A surface built largely from helices and glycine-containing loops poses an awkward chemical problem. Polar side chains and backbone groups lie beside aromatic and aliphatic ones, so a binder must cover nonpolar area while compensating for the water it strips from polar atoms. The site considered here belongs to thiopurine S-methyltransferase from Pseudomonas syringae pv. tomato, and its partner is a 76-residue minibinder.

Target sequence: MHADFWQQRWRAGQIGFHQAQVNQDLQQYWPRLGLAPEARVLVPLCGKSQDMSWLIGQGCHVVGAELSETAVESYFSEHGVQPQITRQGDFSVYAAPGIEIWCGDFFALTSQDIGHCTAFYDRAALIALPADLRERYVQQLEALMPRECNGLLITLDYDQSRLEGPPFSVPPTWLQAFVSGNWNITKVGEHDALHSSPKALKAGVERLDEQVYVLARKLR

Starting binder: MAEKKVKTAIEYLEELQKEFPEYPESLPEDFLKRYNSSDPKERTPEGLAKILRRFFSENGYDQIHLGILIRKIRKQ

Backbone model:
Amino acid sequence: MHADFWQQRWRAGQIGFHQAQVNQDLQQYWPRLGLAPEARVLVPLCGKSQDMSWLIGQGCHVVGAELSETAVESYFSEHGVQPQITRQGDFSVYAAPGIEIWCGDFFALTSQDIGHCTAFYDRAALIALPADLRERYVQQLEALMPRECNGLLITLDYDQSRLEGPPFSVPPTWLQAFVSGNWNITKVGEHDALHSSPKALKAGVERLDEQVYVLARKLR
Amino acid sequence: MAEKKVKTAIEYLEELQKEFPEYPESLPEDFLKRYNSSDPKERTPEGLAKILRRFFSENGYDQIHLGILIRKIRKQ
């Protein structure tokens, strides 16, 4: 479109714009995973997140999953990169050096589709899902990941009765109940995010914590 | 080995500057300054990628363009 064409050119000239969108907890805590160079990293429900761009710059190979073709197309166009697009079953796969985004239903992905991803990055994926899909999401993630793998998970913890999602509250008690059976969970960071959330303040939320976890798959 | 990879990096940076006018015309020269001012122990084939990451990060340059470049120098 005319506006998208103008914004693509403008954003290419606004290099600091994309960098400012990269999550600071990702930048701070990602090194804790101790990944080999060029590790493949699964990024579920990735949208057009600039966190993927940061991971690519770190030398990772990003494997994104995203339902919205518009979001995937915008991601590449905003960087002036033309992906190679192929069809794989019900997915359109958008590939460029250092990244492939599987555009389609995350729940239809298989480990054969994405290859050996030794890590995952979950920000805005788990907390985007209503309760009935969260358990299924954890099971899908476990099916996709290899026996030895790590992940970085960023969640929100707040009184869900005060504010409807999305994003939803995923408190530590939920992680203990539904995740800790198969994953060792280490909290590596936590900070107050209330005053950066106008919606939460307006709704009378008294505490909104952003929590950062390193997950390591349990050895059996 | 490092010299070939540095030449490949310069060629790609020249392509970037031509394709994306928002990059400075001095982009290849700016990188060479950064490379030549780096710790001599880092001027190895393995260290080049680290120098490039720092250069792109310090200037807010595009991380996907960096990713393409890193892969080009690995193929040398």

All structures and effects described here come from comparing computed models, and none is measured. Each step applies one or more swaps to the incumbent, the best design so far.

## Step 1: D62E

The prediction for D62E is impaired binding to the target. Asp62, in the binder loop preceding helix 4, rests against target His79 and hydrogen-bonds to it. With glutamate, the binder cannot be placed reliably, so there are no new contacts to interpret. Since the charge is conserved, the extra methylene is the likely difficulty, perhaps carrying the carboxylate beyond its partner. Asp62 stays.

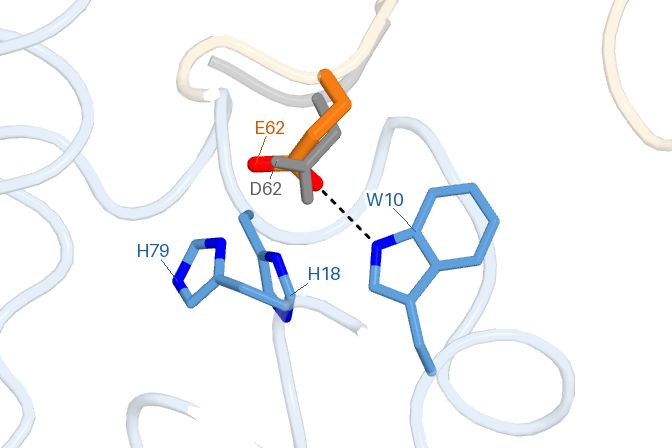
The D62E swap, with the old side chain in gray, the new one in orange, and target Trp10, His18 and His79 in blue. Throughout, dashed lines are the polar contacts of just the one model drawn; the text counts only contacts that most of the models share.

## Step 2: F20H

For the F20H variant, we would expect binding on par with the incumbent's. Either ring at this binder loop position lies against target Gly80. The binder shifts, bringing its Asp62 to target Ala12 and letting its Arg71 hydrogen-bond to the backbone of target Ile56 and Gly59. These additions yield no net advantage, and the starting design remains the incumbent.

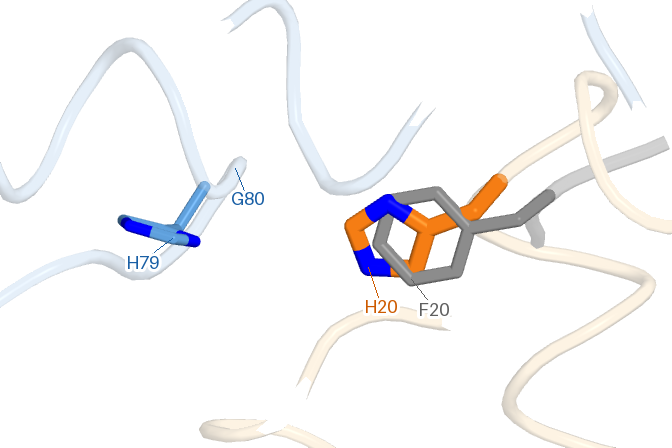
The F20H swap beside target His79 and Gly80.

## Step 3: Q63Y

The predicted effect of Q63Y is to boost binding greatly. Gln63, at the start of binder helix 4, contacts only target Ser53. Tyrosine keeps that contact, extends across target Gln19, Val22 and Trp54, and hydrogen-bonds to Gln19. The backbones of binder Phe56 and Tyr61 also gain hydrogen bonds to that glutamine, while binder Glu22 meets target Phe17.

A broad, rigid ring with a polar tip appears well suited to this mixed patch, and it may settle the neighboring backbone as well. The Q63Y variant becomes the incumbent.

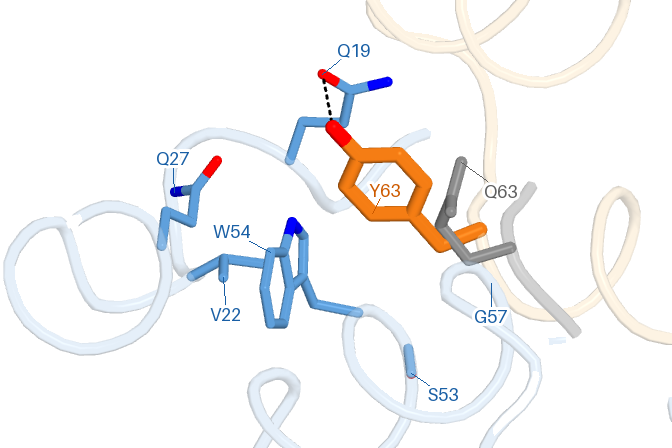
The Q63Y swap among target Gln19, Val22, Ser53 and Trp54.

## Step 4: H65L

Modelling of H65L indicates impaired binding. His65, in binder helix 4, hydrogen-bonds to the backbone of target His79, which a leucine side chain cannot do. Leu65 instead touches target Trp6, as do binder Tyr12 and Glu15, while contacts with target Gly80, Phe17 and Ile56 are lost elsewhere. The new packing seemingly fails to repay these losses, and His65 is retained.

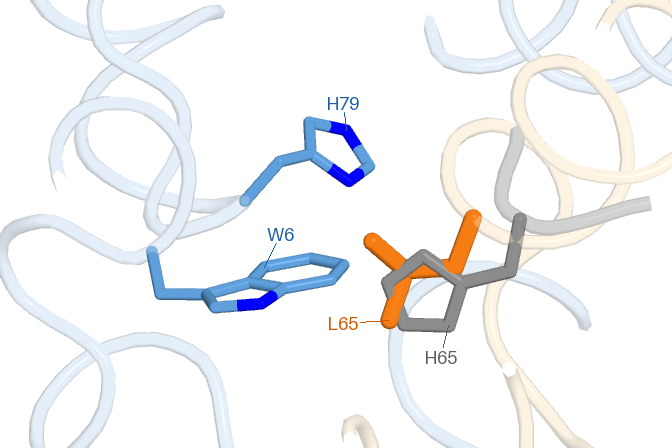
The H65L swap with target Trp6 and His79.

## Step 5: E22L

The E22L variant is expected to bind about as well as the incumbent. In its binder loop, Glu22 lies against target Ile15 and Phe17. Leucine contacts target Trp10, Gln14 and Ile15, and both its backbone and that of binder Pro21 hydrogen-bond to target Arg11. Binder Ile64, however, loses touch with target Ile56. The result looks like an exchange of comparable interactions, and the swap is not adopted.

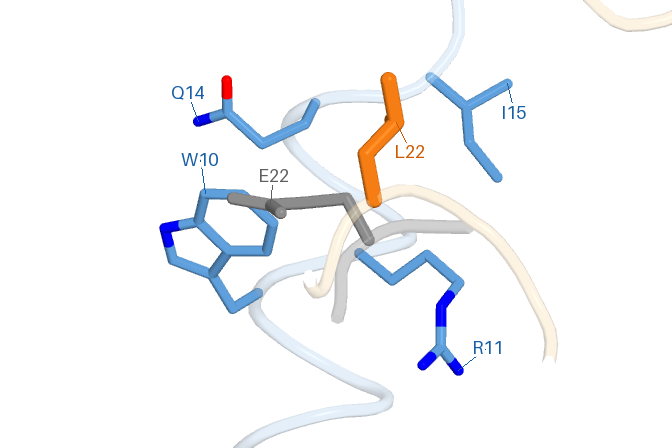
The E22L swap near target Trp10, Arg11, Gln14 and Ile15, with the old binder superposed on the new pose.

## Step 6: G67W

In essence, G67W reduces predicted binding sharply. Gly67, in binder helix 4, only grazes target Ile56 and Gly57, and the tryptophan variant has no dependable bound arrangement. A plausible reading is that the helix passes too close to the target here to admit an indole, so sparse contact need not mean spare room. Gly67 stays.

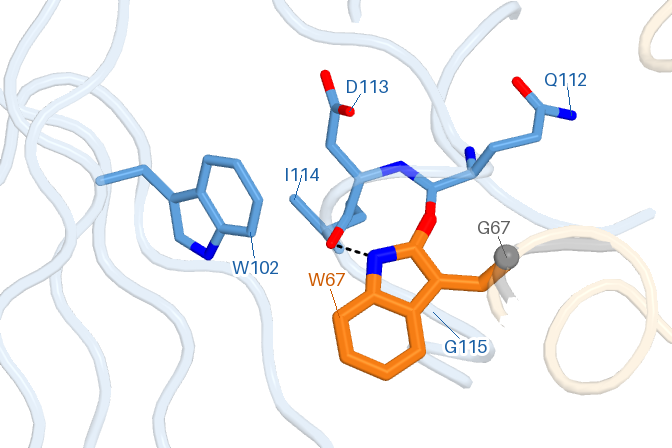
The G67W swap with target Trp102, Gln112, Asp113 and Ile114, the old binder overlaid on the new pose.

## Step 7: Y63K

The computed result for Y63K is severely impaired binding. Binder Tyr63 spans target Gln19, Val22, Ser53 and Trp54, whereas lysine leaves the binder's placement uncertain. A flexible, charged chain probably cannot reproduce the ring's packing and would be costly to bury. This agrees with the earlier advantage of tyrosine over glutamine, and Tyr63 is kept.

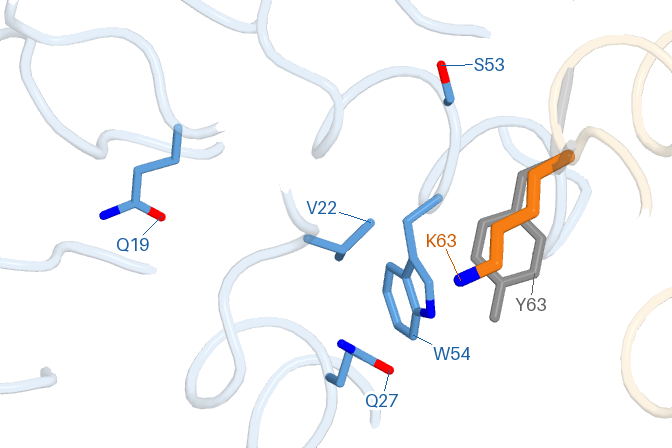
The Y63K swap with target Gln19, Val22, Ser53 and Trp54.

## Step 8: E25K + R34Y + I64Y

For E25K + R34Y + I64Y, we would expect stronger binding than the incumbent's. Binder positions 25, in a loop, and 34, in helix 2, have no persistent target contact before or after. In helix 4, Ile64 sits among target Ile56, Tyr75, His79 and Val81. Tyr64 trades the Tyr75 contact for target Ile99 and hydrogen-bonds to the backbone of target Pro97.

Elsewhere, binder Tyr23 gains target Ile15 and binder Arg53 bonds to the backbone of target Gln58, while binder Glu22 and Ile68 lose contacts. Tyrosine's reach and hydroxyl offer an attractive explanation, but no swap is tested alone. All three pass into the new incumbent.

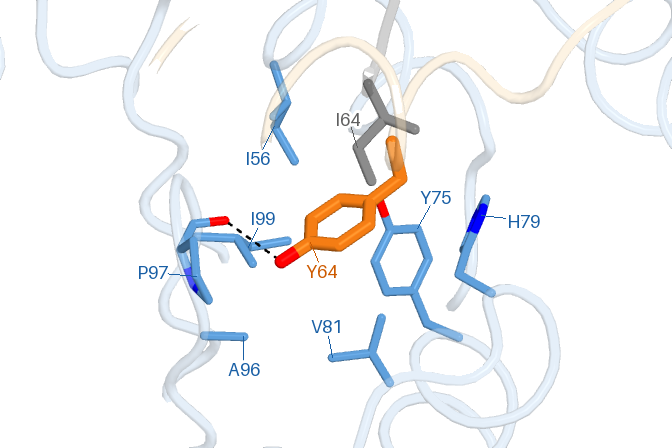
The I64Y swap among target Ile56, Tyr75, His79, Val81, Pro97 and Ile99.

## Step 9: R71Q

What R71Q does, in the model, is reduce binding. From binder helix 4, Arg71 hydrogen-bonds to the backbone of target Ile56 and Cys60 and lies along target Pro97 and Gly98. Glutamine keeps only the Pro97 contact, and binder Tyr64 parts from target Ile99. New contacts by binder Glu19 and Glu22 do not make up the difference. Arginine's length and multiple donors presumably let it bridge carbonyls that glutamine cannot, and it is retained.

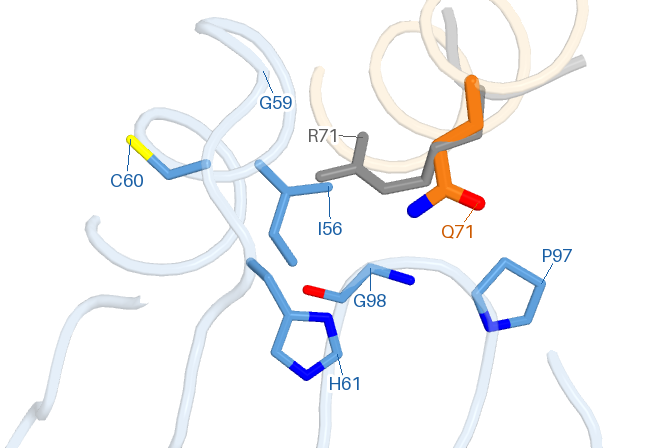
The R71Q swap near target Ile56, Cys60, Pro97 and Gly98.

## Step 10: P24R + Y63K + R71W

The prediction for P24R + Y63K + R71W is greatly impaired binding. Binder loop residue Pro24 has no lasting target contact, but the other swaps remove the Tyr63 ring from beside target Trp54 and the Arg71 donors from the target backbone. No trustworthy complex emerges. Y63K was already very damaging alone and could suffice as an explanation, leaving the other effects unresolved. The incumbent stands.

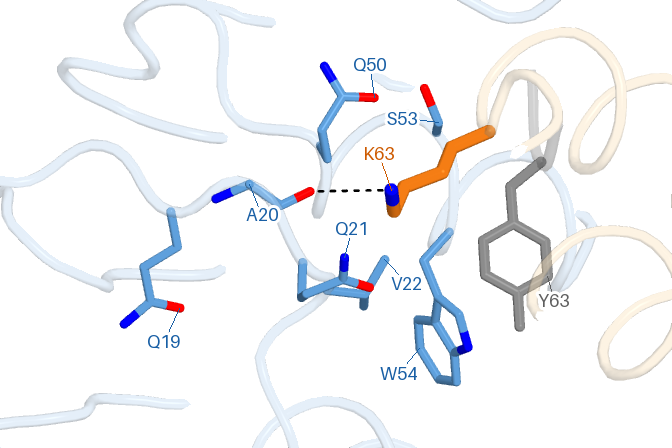
The Y63K swap of this combination, with target Gln19, Val22, Ser53 and Trp54.

## Step 11: F20H + Y61N + R74L

The F20H + Y61N + R74L variant is expected to bind far more weakly than the incumbent. Arg74, in binder helix 4, forms a salt bridge with target Glu38 and a hydrogen bond to the backbone of target Gly59, whereas leucine finds no regular partner. In the binder loops, Asn61 touches target Trp10 and lacks Tyr61's backbone bond to target Gln19. His20 exchanges packing against target Gly80 for a bond to the backbone of target His79.

The binder shifts, gathering contacts around target Trp10 and losing others at Ile15 and Gln58. Because F20H was neutral in an earlier background, suspicion falls on the other two swaps, although their shares cannot be separated. None is carried forward.

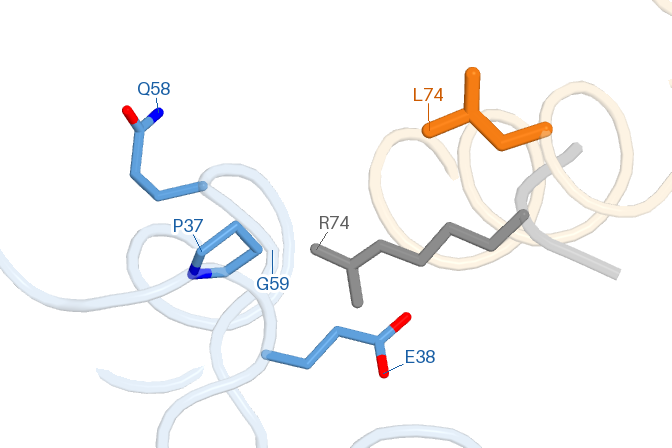
The R74L swap beside target Pro37, Glu38, Gln58 and Gly59.

## Step 12: E58D + I68Q + R74S

Taken together, E58D + I68Q + R74S reduces predicted binding. Position 58, in binder helix 3, makes no consistent target contact with either acid. In helix 4, Ile68 only brushes target Pro97, while Gln68 packs against it and bonds to its backbone. Ser74 hydrogen-bonds to target Glu38 but gives up the salt bridge and the bond to target Gly59.

Binder Tyr64 also loses its bond to target Pro97 and its contact with Ile99. Loss of the charge pair and competition for the Pro97 carbonyl are both possible causes. The incumbent is unchanged.

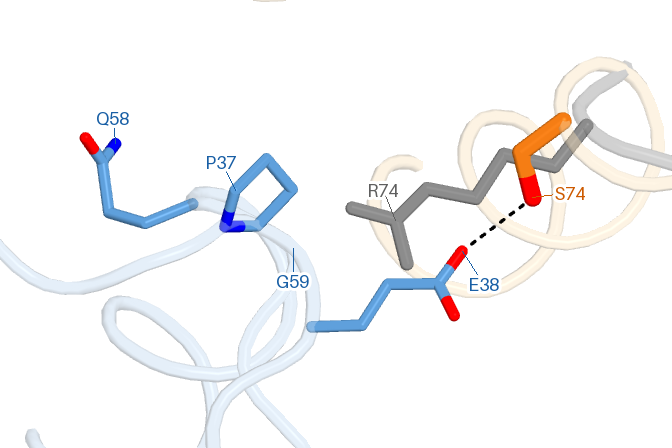
The R74S swap beside target Pro37, Glu38, Gln58 and Gly59.

## Step 13: P24Q

Modelling of P24Q indicates slightly improved binding. Neither proline nor glutamine at this binder loop position engages the target steadily, so the contacts do not explain the gain. Relaxing proline's backbone constraint might help the loop settle, but this is conjecture. Gln24 joins the incumbent.

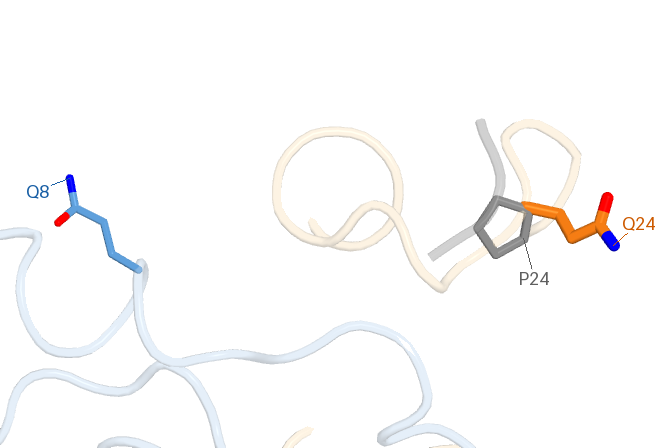
The P24Q swap with target Gln8.

## Step 14: E22Q + Y64L + R74K

For E22Q + Y64L + R74K, we would expect binding comparable to the incumbent's. Binder loop residue Glu22 contacts target Ala12 and Ile15, whereas Gln22 disengages. In helix 4, Leu64 keeps target Ile56, His79 and Val81 and adds Tyr75, but loses Ile99 and the Pro97 hydrogen bond. Lys74 preserves the salt bridge to target Glu38 without bonding to Gly59.

Binder Ile68 gains target Val81, while backbone bonds from binder Phe56 and Gly60 disappear. Conserving hydrophobic bulk at 64 and positive charge at 74 may be what makes the combination tolerable. The swaps are not adopted.

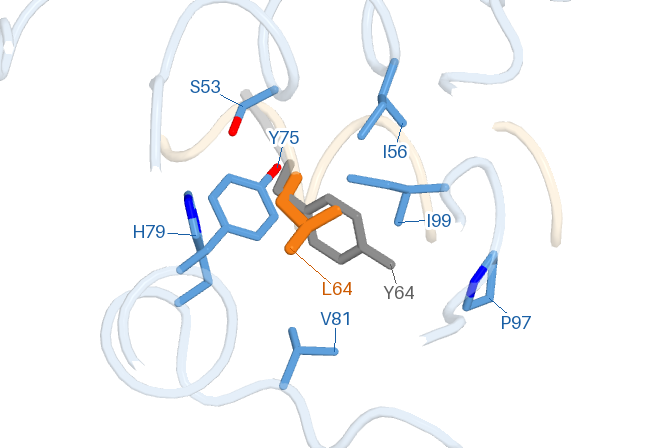
The Y64L swap among target Ile56, Tyr75, His79, Val81, Pro97 and Ile99.

## The resulting design and its interface

The best design is the incumbent from step 13, carrying P24Q + E25K + R34Y + Q63Y + I64Y. It is predicted to bind far better than the starting binder, and its interface is modelled with confidence.

Final binder: MAEKKVKTAIEYLEELQKEFPEYQKSLPEDFLKYYNSSDPKERTPEGLAKILRRFFSENGYDYYHLGILIRKIRKQ

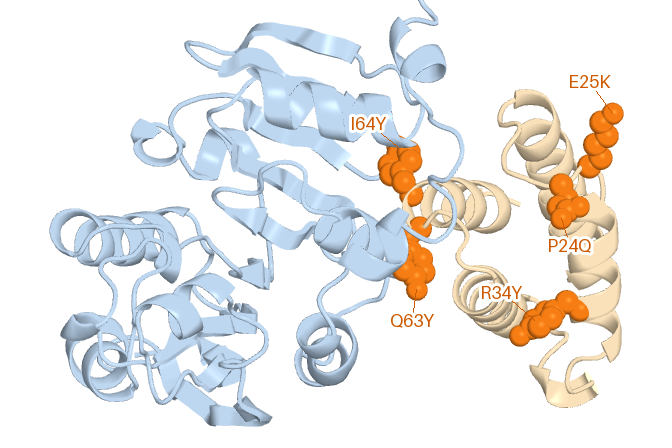
The whole final complex, with the target in pale blue, the binder in pale orange, and side chains that differ from the start as orange spheres.

The predictions favor an interface carried by binder helix 4 and the loop before it. The clearest preference is tyrosine at 63, covering target Gln19, Val22, Ser53 and Trp54. Position 64 suits a substantial hydrophobic side chain against target Ile56, His79 and Val81, with tyrosine and leucine both serving in the combinations examined.

Around this core, the models favor well-matched polar groups on the binder: a short carboxylate at 62 for target His18 and His79, histidine at 65 for the backbone of target His79, and arginine at 71 for the backbone of target Ile56, Gly59 and Cys60. A positive charge at 74, facing target Glu38, also appears useful, although that evidence comes only from combined swaps. The predictions argue against lengthening Asp62, placing lysine at 63, adding a bulky ring at Gly67, or giving up the polar interactions at 65, 71 and probably 74, even when new contacts appear elsewhere in exchange.